Researcher: The surface this minibinder covers combines strands, a loop and a helix of a LytTR family transcriptional regulator from Filimonas effusa.

The target sequence is MSCFIFNRNKLIRIPMKDIVLIKAAGPFTNIYTVNGEKYPTNLTLKEFEEILGDKEFCRVHRSSIIALPRIQSIEARVVDLGDRQVAVSRTYYPLLLSKIDKFFKVKTKKKKK

The starting binder is SEEEVEQAVESVSRVYMKLMAAKNGKVSKSTYEFLVNEFERTLRYLVEQGEMSEKQFKVLMRKVREQ

Predicted complex (target, then binder):
């Protein structure tokens, strides 16, 4: 599955698996990918929420959406995505915790029988 | 094929460039609407090929029409 965005005067295709962070930055929204690239676009965070859904992506700040598979650690409302850290607002923190529990809670406890 | 998808993305990008040029220039309303319809038809092709979701299509079309 890929995400399509307006980048300058072009429509570009970005595989959703490559997305790490989407961050509002003044008049633009930047998509950050696993290879360290940044793609500015005129799509808003709200529009990205519609496009990406909430299975693998979570709004964590009025200015940020993160990819759940890219979370390496969380401490004190800061998410470590590897090459960058993102603050989680108080408003969004309960949502993030709920989605982490659902997304990563696959086999946290093995059956002994 | 991936080559066909890449050609379609490139084609959509060229139509988008024409739309942005028309928005900044002085074109008739009918010319502008023709370009919007061309853009939509080309995006619809990507949806039909399974390369773009209906949600993405709707967001992109809304964005183009809001300008």
């Amino acid at each position: 599955m890929s995400c399509f965005i307006f980048n300058r005067n072009k429509l570009i295709r970005i595989p959703m698996k490559d997305i790490v962070l989407i961050k509002a930055a003044g008049p633009f929204t930047n998509i950050y990918t696993v290879n360290g690239e940044k793609y500015p676009t005129n799509l808003t965070l709200k529009e990205f929420e519609e496009i990406l859904g909430d299975k693998e992506f979570c709004r964590v700040h009025r200015s940020s959406i993160i990819a759940l598979p890219r979370i390496q650690s969380i401490e004190a409302r800061v998410v470590d995505l590897g090459d960058r850290q993102v603050a989680v607002s108080r408003t969004y923190y309960p949502l993030l915790l709920s989605k982490i529990d659902k997304f990563f809670k696959v086999k946290t406890k093995k059956k002994k029988k | 094929s991936e080559e066909e998808v890449e050609q379609a993305v490139e084609s959509v990008s060229r139509v988008y460039m024409k739309l942005m040029a028309a928005k900044n220039g002085k074109v008739s309303k009918s010319t502008y609407e023709f370009l919007v319809n061309e853009f939509e038809r080309t995006l619809r092709y990507l949806v039909e090929q399974g390369e773009m979701s209906e949600k993405q299509f709707k967001v992109l079309m809304r964005k183009v029409r809001e300008q």

How do they meet?

Modeller: Every structure and outcome here reflects a computed view of the interface, with nothing measured at the bench. The binder's first helix lies against target Phe6, Asn9, Lys10 and Leu11, and its second touches target Phe4 and Phe6. Its third reaches from the target's Ser2 and Phe4 backbone across to Leu43, Glu47, Glu50 and Ile51. The best design so far serves as the reference for each mutant.

Researcher: What does Gln56Glu, in the binder's third helix, do?

Modeller: It is predicted to be harmful. Gln56 hydrogen-bonds to the backbone of target Ser2 and Phe4, while glutamate keeps only the Phe4 bond. A charged group that cannot donate hydrogen bonds may sit poorly beside target Phe4 and Ile51.

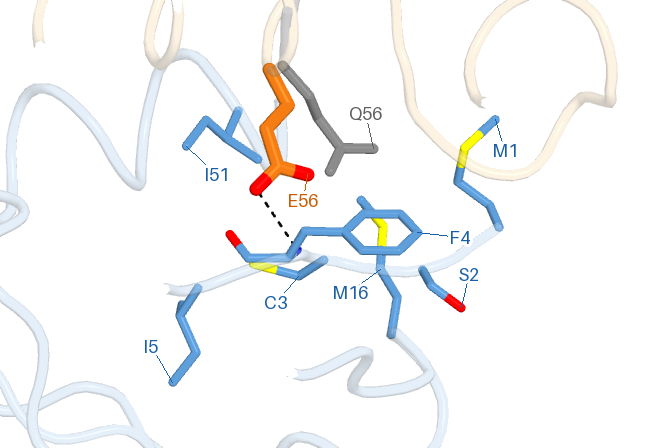
Gln56Glu near target Ser2, Phe4 and Ile51, with the old side chain gray, the new one orange and target residues blue. The close-ups each come from a single predicted structure, whose polar contacts are dashed; the text follows the consensus of the predictions, so the two can differ.

Researcher: And Gln56Asn/Glu66Arg?

Modeller: That mutant ranks better and becomes the reference. The shorter amide bonds to the target's Phe4 backbone and rests against Phe4 and Ile51. Arg66 has no steady partner here, but removes a negative charge near target Glu47. Either replacement could be responsible.

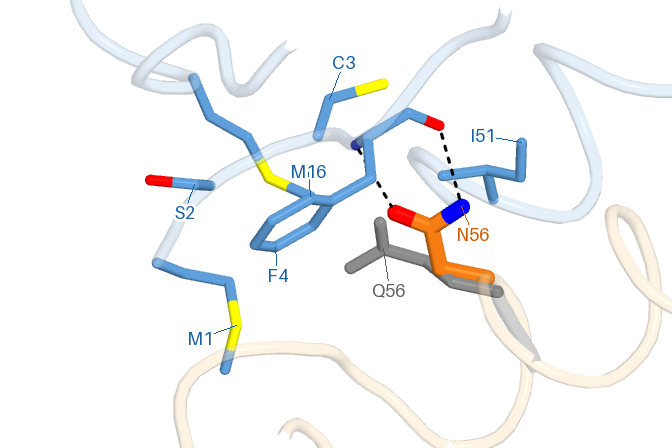
Gln56Asn beside target Ser2, Phe4 and Ile51.

Researcher: What about Asn56Glu on this background?

Modeller: A much weaker binder is expected. Glutamate still bonds to the target's Phe4 backbone and adds contact with Cys3, so that hydrogen bond is evidently not enough. The charge again seems a likely cost.

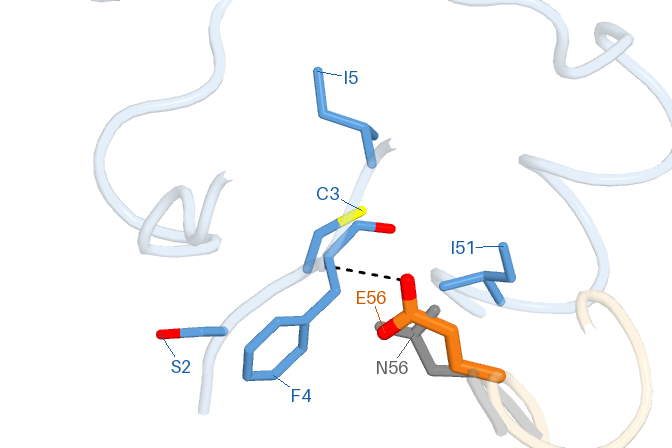
Asn56Glu with target Cys3, Phe4 and Ile51.

Researcher: How does Lys63Gln fare, further along that helix?

Modeller: It is computed to be favorable, and is carried forward. Lysine makes a salt bridge with target Glu47 and bonds to the Asn42 backbone, whereas glutamine simply leans on target Leu43. Binder Val12 and Val59 gain contact with target Phe6 and Leu43, respectively. Perhaps a neutral residue lets the hydrophobic surfaces settle together, while Arg66 now serves lysine's former polar partners.

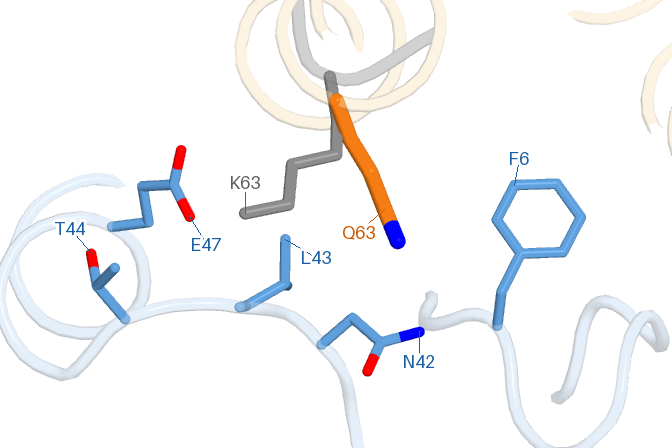
Lys63Gln among target Asn42, Leu43 and Glu47.

Researcher: Ser53Thr/Leu60His?

Modeller: The pair is predicted to be neutral, so the reference stays. Thr53, in a loop, gains a contact with target Met1. His60 trades leucine's packing against target Phe4 for a bond to its backbone, and keeps contact with Phe6. Binder Arg66 loses its backbone bond, so gains and losses may cancel.

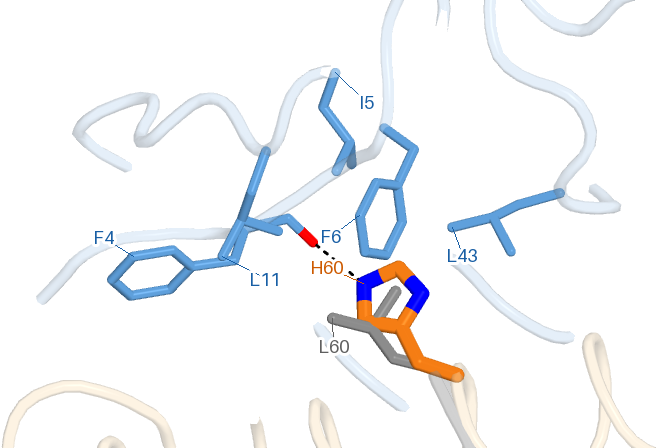
Leu60His near target Phe4, Phe6 and Leu43.

Researcher: What happens with Leu46Ile/Val59Lys?

Modeller: This mutant ranks worse. Ile46, in the second helix, reaches target Phe4. Lys59 gains a salt bridge with target Glu47 but gives up valine's contacts with Leu43 and Glu50, and binder Arg62 loses its bridge to target Glu50. That may be a poor trade, though the two replacements cannot be separated.

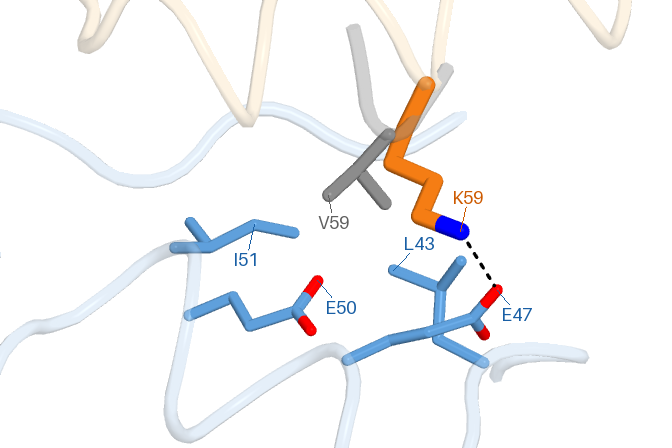
Val59Lys facing target Leu43, Glu47, Glu50 and Ile51.

Researcher: And Leu46Phe/Asn56Glu?

Modeller: Together they are predicted to be strongly deleterious. Phe46 lies against target Phe4 and Leu11, where leucine only grazes Leu11, and Glu56 makes the same contacts as before. Since Asn56Glu alone is very unfavorable on an earlier reference, it could account for this, leaving the phenylalanine's own effect unknown.

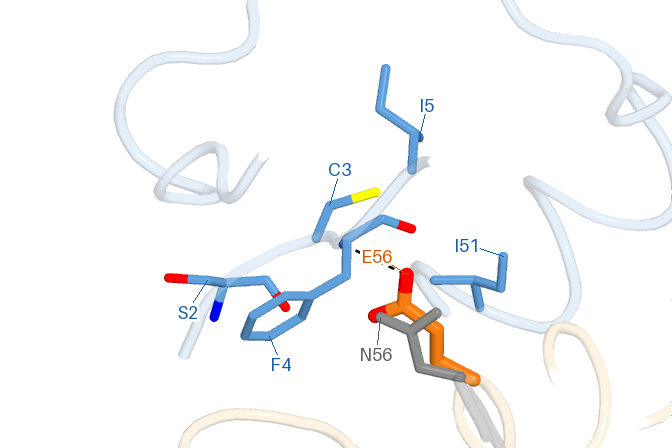
Asn56Glu alongside target Cys3, Phe4 and Ile51.

Researcher: What about Val59Tyr by itself?

Modeller: It is expected to be a weaker binder. Tyrosine hydrogen-bonds to target Glu50, but contact with target Leu43 disappears, as does binder Arg62's salt bridge. The same losses accompany lysine here, suggesting that compact valine fits against the target's helix better than longer side chains.

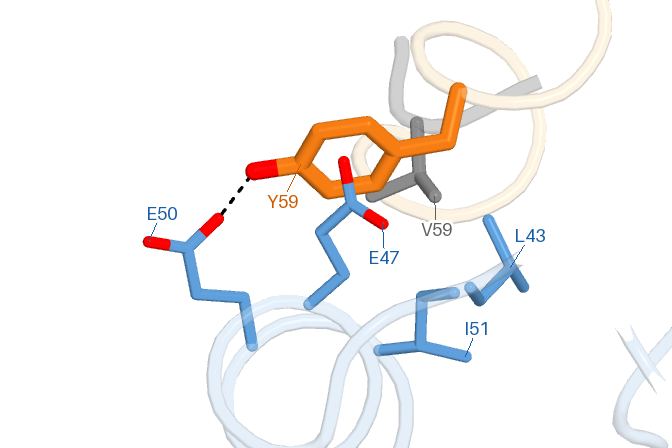
Val59Tyr against target Leu43, Glu47, Glu50 and Ile51.

Researcher: In the first helix, how does Val9Ile/Met17Glu do?

Modeller: The combination is predicted to be beneficial and becomes the reference. Isoleucine, one carbon larger, spans target Phe4 and Leu11, where valine reaches only Leu11. Glu17 retains little of methionine's contact with target Asn9. Fuller hydrophobic packing is a plausible reason, but neither replacement appears alone.

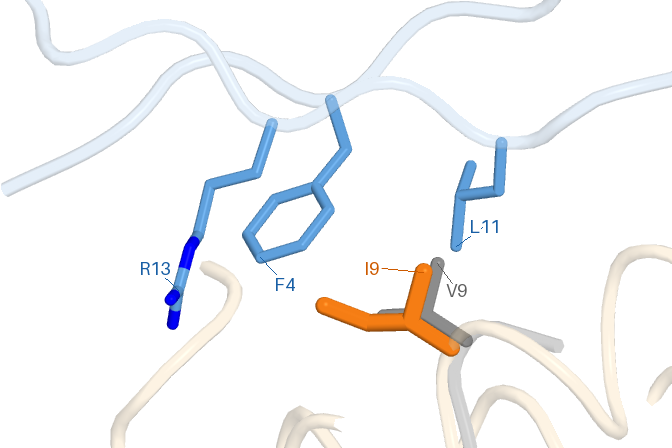
Val9Ile with target Phe4, Leu11 and Arg13.

Researcher: Val27Ala?

Modeller: It ranks about the same and is not kept. Neither side chain at this loop position holds a contact with the target.

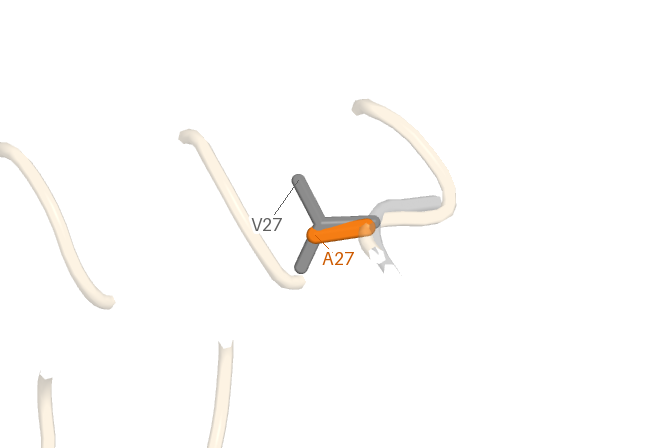
Val27Ala, with no target residue close enough to draw.

Researcher: Does Lys55Arg change anything?

Modeller: It is predicted to be harmless, without improving on the reference. Both residues reach from the third helix to target Glu50, and arginine adds a bond to its backbone. Either long, positive side chain seems to serve.

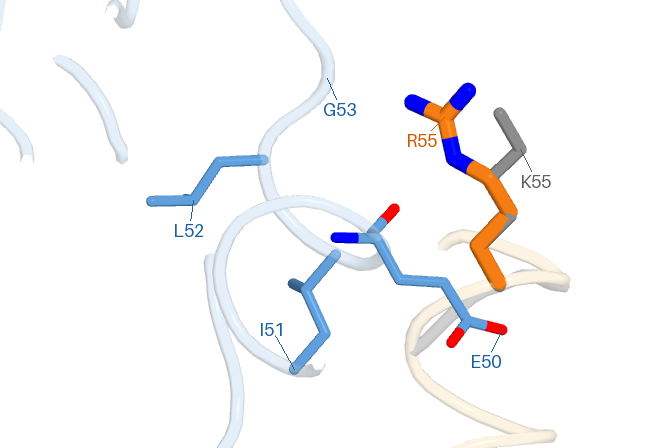
Lys55Arg near target Glu50 and Ile51.

Researcher: What about Leu43Phe, in the binder's second helix?

Modeller: That is computed to be highly unfavorable. Leucine only brushes target Leu11, while phenylalanine contacts both Phe6 and Leu11. The added contacts do not explain the result, though the ring might crowd the interface or the binder's own core.

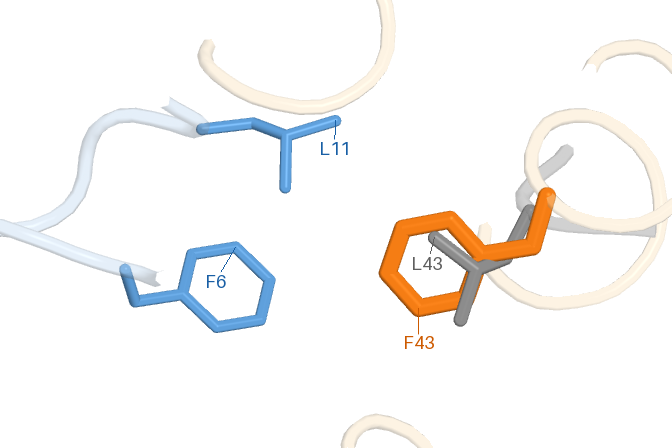
Binder Leu43Phe beside target Phe6 and Leu11.

Researcher: And Asn56Thr?

Modeller: It ranks far worse. Threonine loses the bond to the target's Phe4 backbone and hardly reaches Phe4 or Ile51, and binder Leu60 also parts from target Phe4. Being neutral and polar seems insufficient without the amide's reach and geometry.

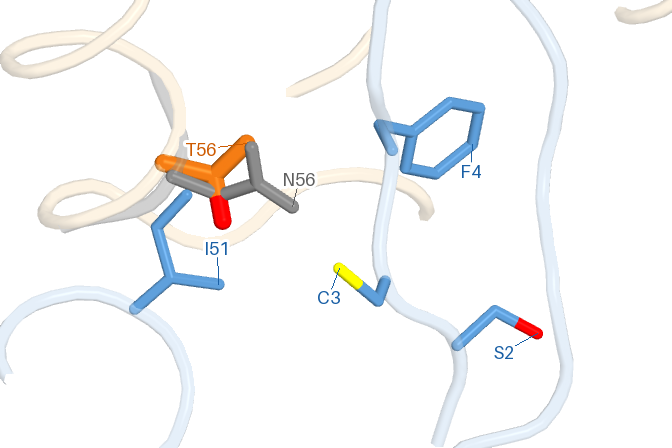
Asn56Thr near target Phe4 and Ile51.

Researcher: Met20Lys/Arg41Lys?

Modeller: Predicted binding is essentially unchanged, and the reference stands. Binder position 20 only skims target Asn9 with either side chain, and position 41 has no lasting target contact.

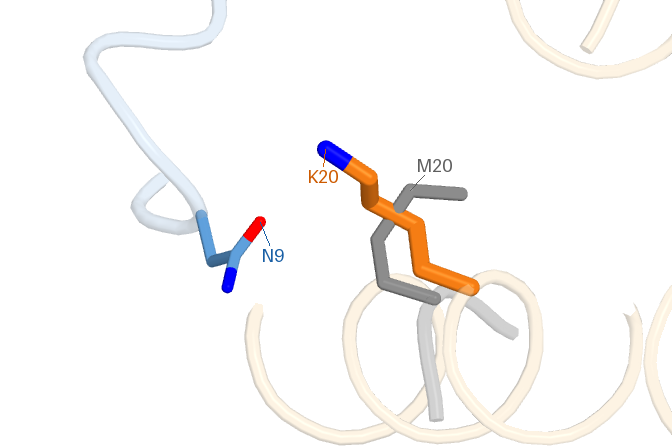
Met20Lys next to target Asn9.

Researcher: How does Phe39Trp/Arg66Tyr come out?

Modeller: It is predicted to be very harmful. Trp39, in the second helix, touches target Phe6 as phenylalanine does. Tyr66 loses arginine's salt bridge with target Glu47 and its bond to the Asn42 backbone. Those losses may matter, but so may tryptophan's bulk.

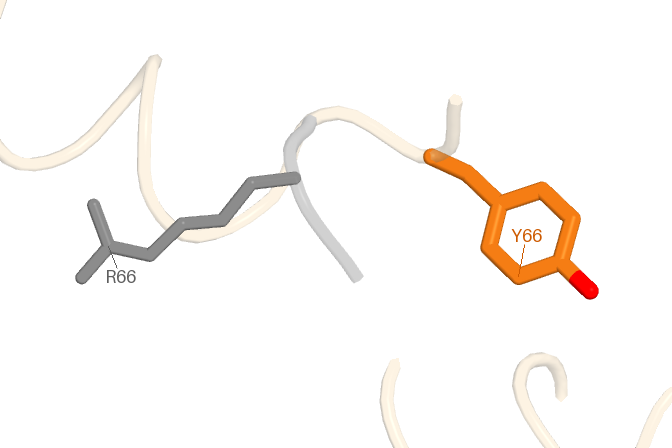
Arg66Tyr, with the old binder laid onto the new pose and no target residue close enough to draw.

Researcher: And Glu54Arg?

Modeller: The charge reversal is predicted to be neutral and is not adopted. Although in the third helix, neither residue engages the target steadily.

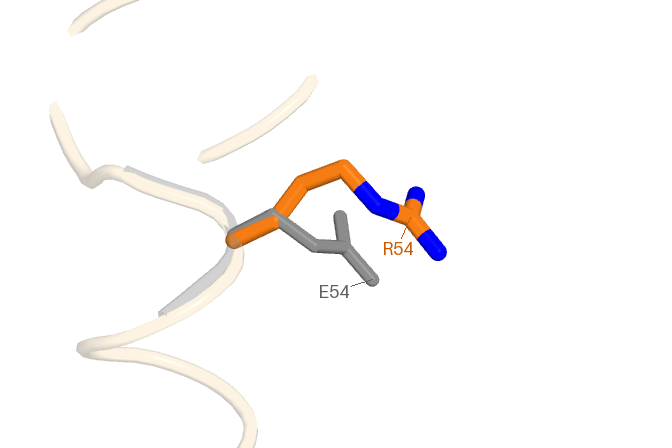
Glu54Arg, with no target residue near enough to show.

Researcher: Which design is best overall?

Modeller: The one carrying Val9Ile/Met17Glu/Gln56Asn/Lys63Gln/Glu66Arg. It ranks far better than the start, and its interface is predicted with confidence.

Its sequence is SEEEVEQAIESVSRVYEKLMAAKNGKVSKSTYEFLVNEFERTLRYLVEQGEMSEKNFKVLMRQVRRQ

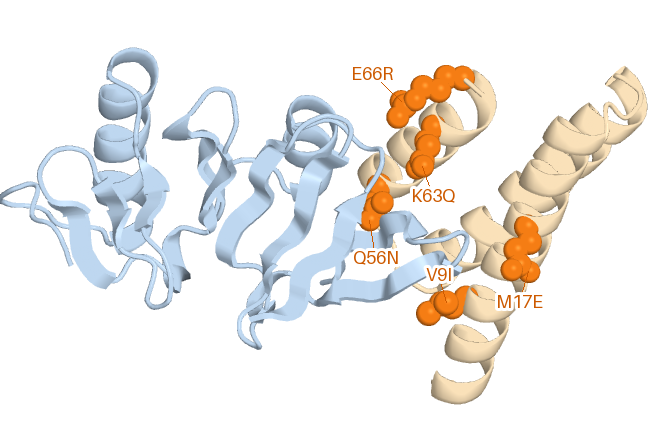
The final complex, with the target pale blue, the binder pale orange and side chains that differ from the start as orange spheres.

Researcher: So what does this target want from a binder?

Modeller: The predictions favor hydrophobic cover for target Phe4, Phe6 and Leu11, supplied by binder Ile9, Val12, Tyr16, Phe39, Met52 and Leu60. They favor an amide at binder position 56 bonding to the target's Phe4 backbone, compact valine at 59, and glutamine over lysine at 63, both against target Leu43. Around this patch, binder Arg62 and Arg66 pair with target Glu50 and Glu47, binder Glu51 pairs with target Arg13, and binder Ser13 bonds to the target's Leu11 backbone.

They disfavor glutamate or threonine at binder position 56, phenylalanine at 43 and tyrosine at 59, and warn against combining tryptophan at 39 with tyrosine at 66. Extra contacts alone do not make a design rank better, and the replacements at positions away from the target change little.